# A helical minibinder against an MliC family protein

The starting design is an 88-residue, four-helix binder that sits against the strands and loops of an MliC family protein from Aliiroseovarius. All structures and binding outcomes here are computed, and none has been measured.

Target: MMARLWRRASAMGAGLVLATAATPVWSSDALMTVQYVCEREALVTATYVNSADASFVVVSVEGQQVGLTQVQSASGAKYAQATDGQGYIWWTKGDEAFLTWGIAQSGEDETLLSQCKAR

Starting binder: GLEERLREAVEKHAEGMPENIRRRRLAAFDRAVREFKANVGKDVDDATPEELIAFLDEAMKEREAREDTSYHIVAYRMIDVLEELLAQ

Here is the predicted structure of the unmutated complex.
Amino acid sequence: MMARLWRRASAMGAGLVLATAATPVWSSDALMTVQYVCEREALVTATYVNSADASFVVVSVEGQQVGLTQVQSASGAKYAQATDGQGYIWWTKGDEAFLTWGIAQSGEDETLLSQCKAR
Amino acid sequence: GLEERLREAVEKHAEGMPENIRRRRLAAFDRAVREFKANVGKDVDDATPEELIAFLDEAMKEREAREDTSYHIVAYRMIDVLEELLAQ
Repeated sequence: MMARLWRRASAMGAGLVLATAATPVWSSDALMTVQYVCEREALVTATYVNSADASFVVVSVEGQQVGLTQVQSASGAKYAQATDGQGYIWWTKGDEAFLTWGIAQSGEDETLLSQCKAR
Repeated sequence: GLEERLREAVEKHAEGMPENIRRRRLAAFDRAVREFKANVGKDVDDATPEELIAFLDEAMKEREAREDTSYHIVAYRMIDVLEELLAQ
């Protein structure tokens, strides 16, 4: 009976236990899934995950779910697979985005999908 | 021939990427070549760049292809090579 409280924590009206479950780490606006249509109709699904300390995105590309971490950028939001710029990069500006493959230490990216627009 | 040249460009574009991605890209290339033969009725080596580009543009819009981003990445690379040939 006690082992099932984990699945019932979403229920309303739980007296004294509510104080510990009210941690501000989780809210419904911390997660958002967006469908993008790219050049020549390619489809990319991106799920954005926002926490107090960091922002992430998971993109569905090339048969995998790729987790990316927000990095500093001059404009828009840039999400990278690695801090040295190697691997997938998802870059957004407003409702537009593109996918690149970064090469570590070169500062250059290879464009993979472009003109992605949120639906 | 043209098919080999296109395959080499796809392989070079995937150079340095993980093995599973390289395999997925080459499978997409082989699918595109196979479907070109089936729909157009000729080998890639006997095709004009214009014929291949037209086929690839339509193939990328098919429902299943829209969700196959490796297919789109490969098709774009092939079109880049074909457009270079047309610009000579």

The binder's first loop rests on target Trp101, helix 2 meets target Glu62, and helix 3 meets target Arg40. The loop after helix 3 runs beside target Glu41 and Leu43, and helix 4 lies across the middle of the site. Each variant is compared with the template, the best design so far.

## The binder's loops and helix 2

G16T replaces a loop glycine with no lasting target contact. Placed in the template, it leaves predicted binding about where it was, and is not kept. The threonine hydrogen-bonds to target Trp101, but binder His13 loses its hydrogen bond to target Glu110, perhaps an even trade.

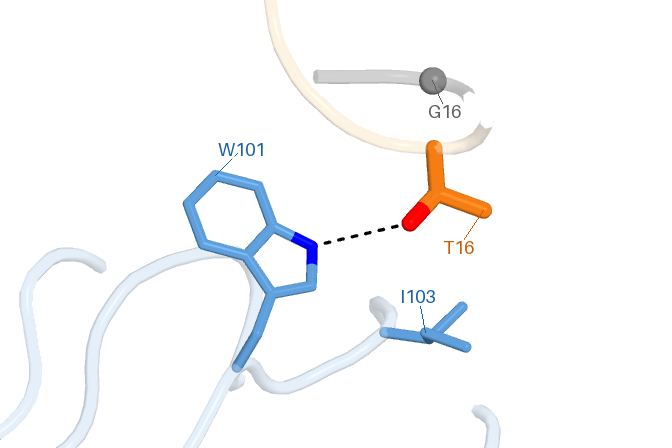
G16T near target Trp101 and Ile103, with the old residue gray, the new one orange and target residues blue. In every panel, a dashed line is a polar contact in that particular model; some don't hold up in repeat predictions, and the text doesn't count them.

R66M removes a loop arginine that packs on target Glu41 and Leu43, salt-bridges to Glu41 and hydrogen-bonds to the backbone of both. Predicted affinity decreases. Methionine holds none of these contacts, not even the backbone pairing with Leu43, suggesting that the arginine side chain keeps the loop seated.

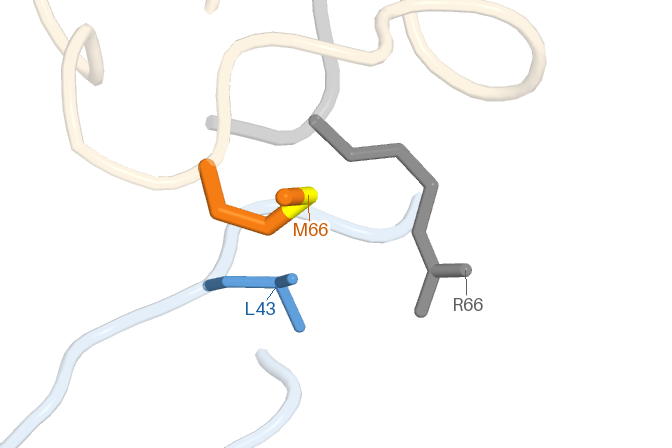
R66M near target Leu43, with the old binder laid onto the new pose.

I21N changes a helix 2 residue that packs on target Glu62. This variant is predicted to bind much more loosely. The asparagine lies against target Trp101 instead, and binder Arg24 and His13 lose their hydrogen bonds to the target. The branched nonpolar side chain probably helps position this end of the binder.

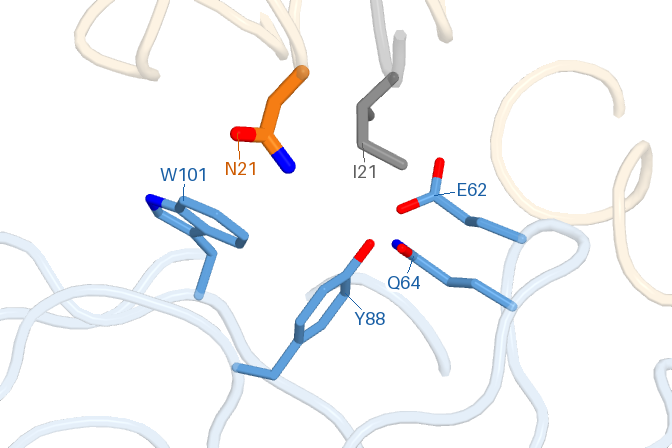
I21N among target Glu62, Gln64, Tyr88 and Trp101.

## The face toward target Arg40 and Glu62

R25Y, S70R, Y76E and R77L come together. Binder Arg25 and Ser70 bond to target Glu62, Tyr76 lies on target Glu39 and Arg40, and Arg77 salt-bridges to target Glu110. With these in place, the target is predicted to be engaged far worse. No reliable pose emerges; losing polar partners for Glu62 may matter, but no mutation can be singled out.

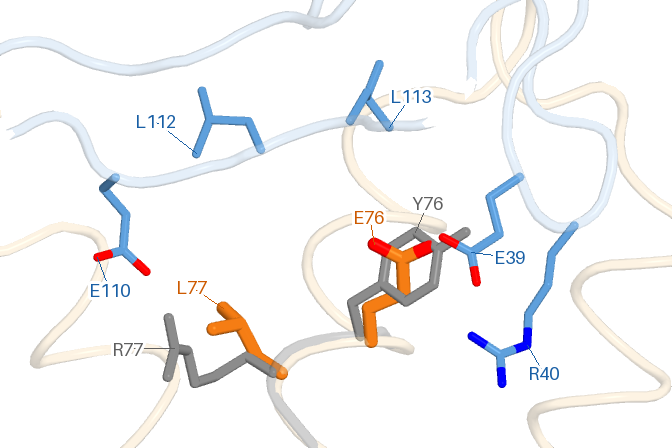
Y76E and R77L near target Glu39, Arg40 and Glu110, with the variant laid onto the template's pose.

R25Y returns with D57N, K61T and Y76K. Besides Arg25 and Tyr76, this replaces binder Asp57, which salt-bridges to target Arg40, and Lys61, which grazes target Glu41. Predicted affinity stands far below the template's, and the placement is again uncertain. Removing an acid and adding a lysine near Arg40 could be unfavorable, as could losing Arg25.

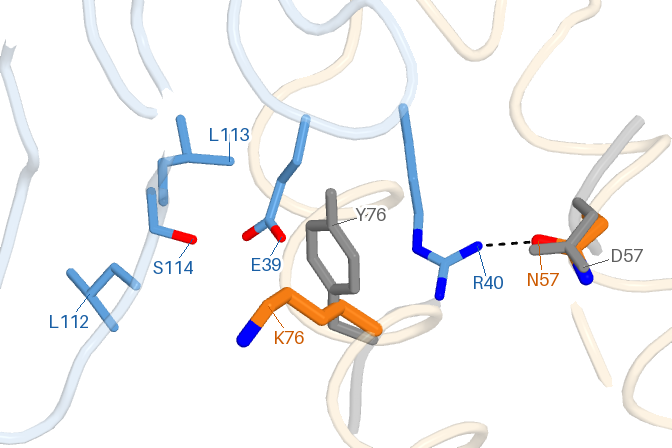
Y76K and D57N near target Glu39 and Arg40.

Y76N alone replaces the helix 4 ring that packs on target Glu39 and Arg40 and hydrogen-bonds to the Glu39 backbone. It is a predicted gain for binding and becomes the template. Asn76 hydrogen-bonds to Arg40, and binder Glu67 now packs on target Leu43, although binder Arg77 loses its salt bridge. A small, neutral polar group seems to suit Arg40 better than the ring.

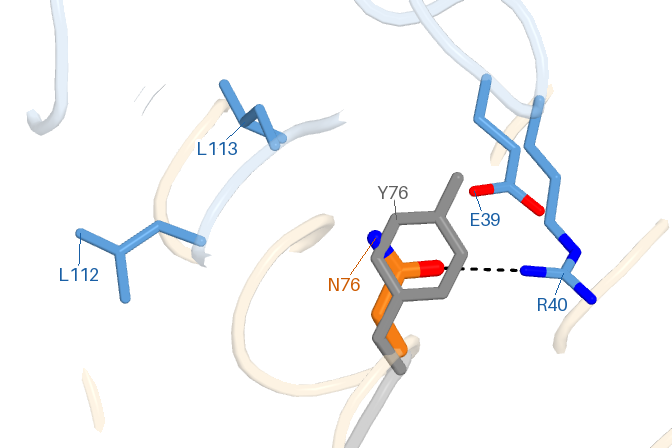
Y76N beside target Glu39 and Arg40.

Next, G16T joins R24Q, K61R and S70T. Binder Gly16 has no steady contact, Arg24 and Ser70 hydrogen-bond to target Glu62, and Lys61 now packs on target Arg40 and Glu41. The set shifts predicted binding favorably, and all four are carried forward.

Thr16 hydrogen-bonds to target Trp101 and, through its backbone, to target Gln86. Arg61 salt-bridges to Glu41 despite the like charge of Arg40 nearby. Gln24 keeps the bond to the Glu62 backbone, while Thr70 only brushes that residue. The added polar contacts may explain the gain, but the credit belongs to the set.

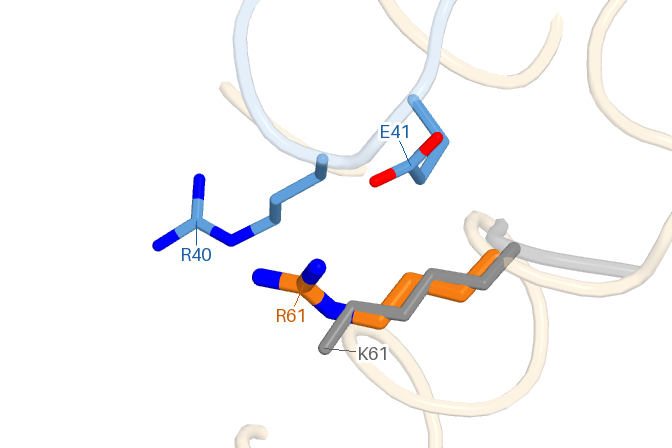
K61R beside target Arg40 and Glu41.

Q24A removes the glutamine that hydrogen-bonds to the target Glu62 backbone. Predicted affinity is roughly maintained, and the template stays. Alanine makes no lasting contact, so that bond appears dispensable.

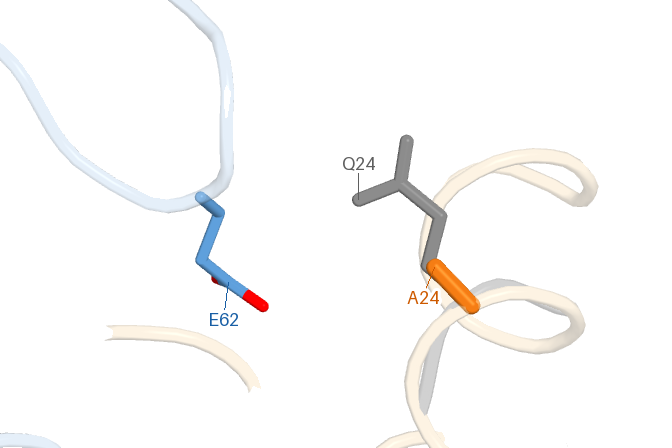
Q24A near target Glu62.

## Along target Leu43 and Leu113

R66E reverses the charge of the loop residue that still packs on target Glu41 and Leu43 and pairs with the Leu43 backbone. The variant is predicted to bind far more loosely. Glu66 scarcely reaches Leu43, and binder Glu67 loses its packing there. As with methionine, the loop seems to come unseated, and repulsion from Glu41 may add to the cost.

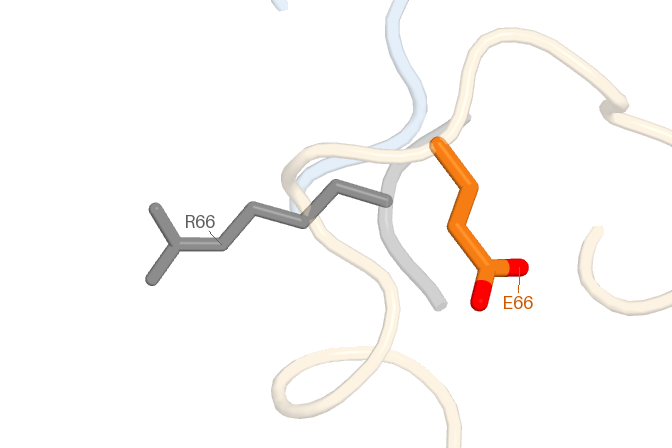
R66E, with the old binder laid onto the new pose and no target residue close enough to draw.

T69R enlarges a helix 4 residue that hydrogen-bonds to the target Glu62 backbone and packs on target Leu113. With it in place, modelled engagement is much worse. Arg69 reaches target Ala42 and bonds to the Leu43 backbone, while binder Arg66 loses its hold on Glu41 and Leu43. The long side chain apparently displaces the neighboring loop.

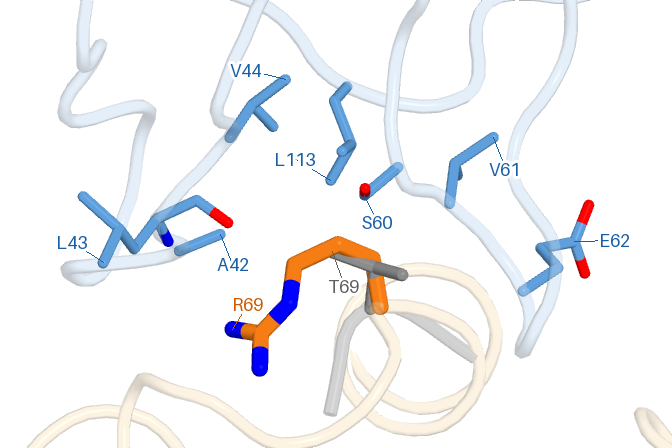
T69R among target Ala42, Leu43, Glu62 and Leu113.

I21T, Q24R, R25M and R66K alter three binder contacts with target Glu62, along with the loop arginine on target Glu41 and Leu43. Predicted affinity falls well below the template's. Arg24 keeps the backbone bond, but Thr21 and Met25 only skim Glu62. Lys66 packs on Leu43 without the backbone pairing, hinting that positive charge alone is insufficient, though the effects cannot be separated.

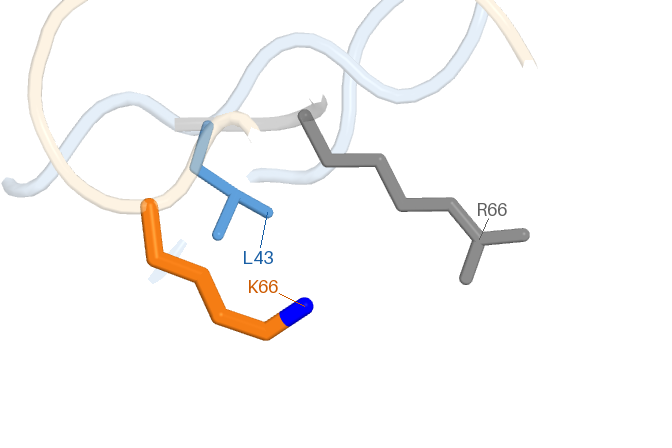
R66K near target Leu43, with the old binder laid onto the new pose.

M17E, Q24D, R25W and R66W replace the methionine on target Trp101, two partners of target Glu62 and the same loop arginine. Together they are a large predicted loss, with no dependable pose. Acids beside Trp101 and Glu62 are plausible liabilities, as is losing either arginine.

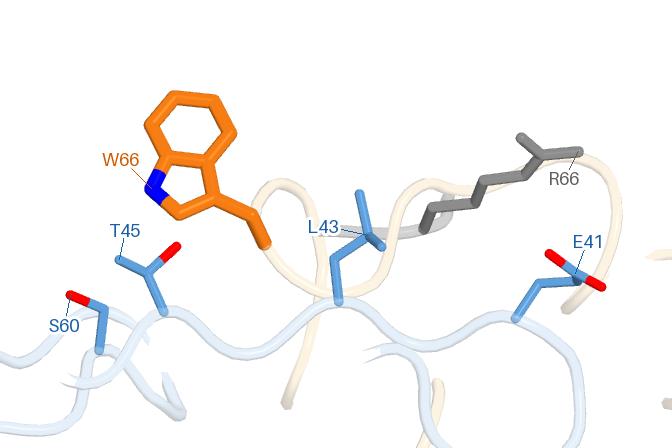
R66W near target Glu41 and Leu43, with the variant laid onto the template's pose.

## Packing from helices 3 and 4

I73M changes the residue packed on target Glu62, Leu112 and Leu113. It leaves computed binding essentially unchanged and is not adopted. Methionine covers the same residues, so this hydrophobic patch seems to allow some latitude in shape.

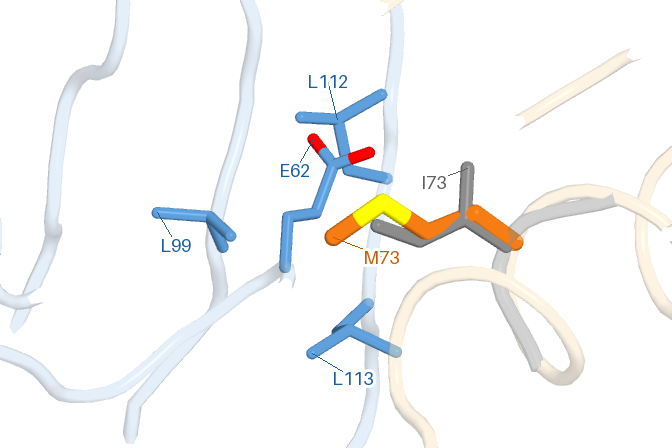
I73M against target Glu62, Leu112 and Leu113.

D57E, M60L, H72L and I79V all alter binder residues around target Arg40: Asp57 forms a salt bridge and the others pack on it, with His72 also touching target Ala42. Predicted affinity drops sharply. Leu60 and Val79 still pack on Arg40, but Glu57 loses the salt bridge and Leu72 retains only Ala42. This suggests that Arg40 needs a precise fit, even from chemically similar residues.

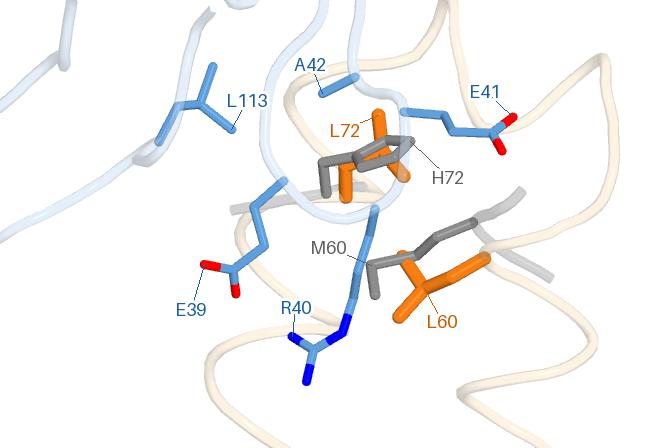
H72L and M60L around target Arg40 and Ala42.

Q24Y, M60Q, E67Y and I73L change binder contacts with the target's Glu62 backbone, Arg40, Leu43 and the Leu112–Leu113 patch, respectively. The variant is predicted to bind more loosely. Tyr24 loses the hydrogen bond, but so did alanine without penalty, and the others keep their packing partners. The contacts do not explain this result.

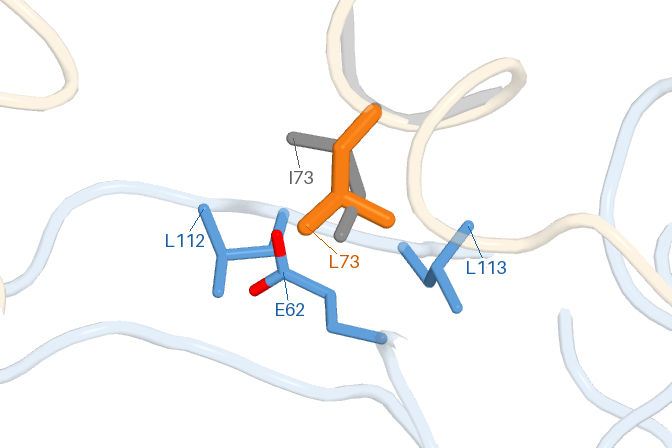
I73L against target Glu62, Leu112 and Leu113.

T16S, R25N, T69Y and I79E replace the binder's threonine on target Gln86 and Trp101, its arginine and threonine bonded to target Glu62, and its isoleucine on target Arg40. The target is predicted to be engaged far worse, and no convincing pose is found. Bulk at position 69 and loss of the Arg25 salt bridge are both plausible causes.

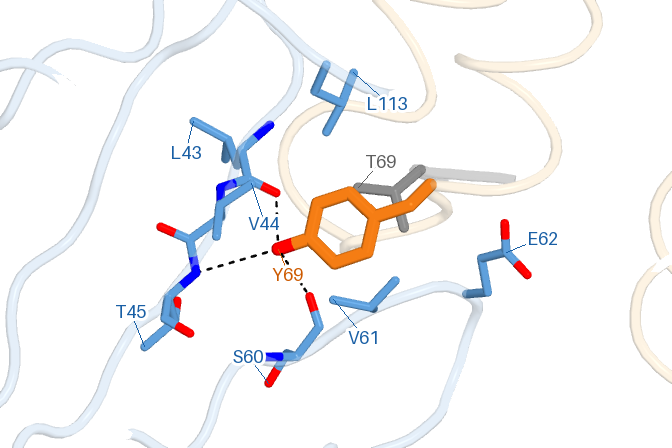
T69Y among target Leu43, Val61, Glu62 and Leu113.

I79V alone trims the isoleucine that packs on target Arg40. Predicted affinity stands about level with the template's, which is retained. Valine makes only marginal contact, so this packing seems minor, and the earlier loss with I79V more likely came from D57E, M60L or H72L.

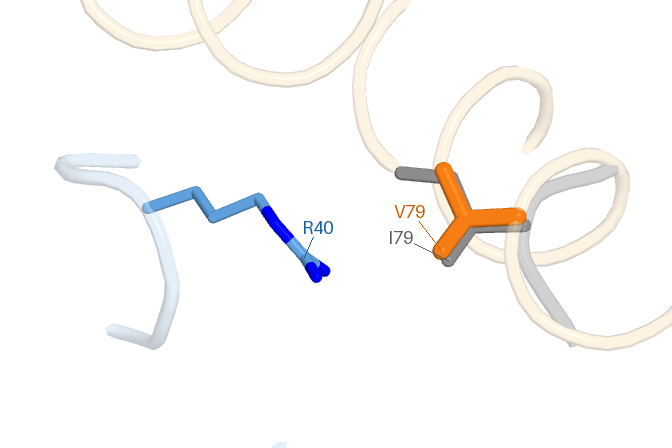
I79V beside target Arg40.

## The whole complex

The best design carries Y76N together with G16T, R24Q, K61R and S70T. It is predicted to bind far better than the start, with a confidently modelled interface.

Final binder: GLEERLREAVEKHAETMPENIRRQRLAAFDRAVREFKANVGKDVDDATPEELIAFLDEAMREREAREDTTYHIVANRMIDVLEELLAQ

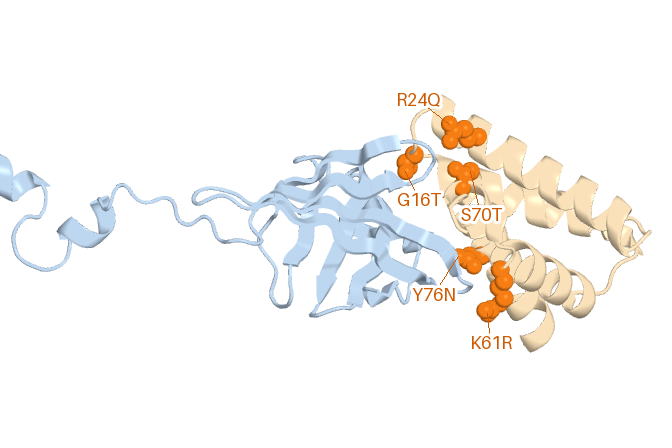
The final complex, with the target pale blue, the binder pale orange and side chains that differ from the start as orange spheres.

## What the target wants

The predictions favor a binder that holds target Arg40, the Glu41–Leu43 stretch and Glu62 together. Single mutations give the clearest guidance on the binder side: arginine at 66 to seat the loop, a compact threonine at 69, nonpolar isoleucine at 21, and asparagine rather than tyrosine at 76, facing Arg40.

With less direct evidence, they favor keeping binder Arg25 paired with target Glu62, and binder Asp57, Met60 and His72 around target Arg40. Binder Thr16 and Arg61 belong to a favorable set, and binder Met17 and Pro18 cover target Trp101. There is latitude elsewhere, since the binder tolerates alanine at 24, methionine at 73 and valine at 79.

The changes to avoid, by these predictions, are a small polar residue at binder position 21, a bulky one at 69, and replacing Arg66, especially with an acid.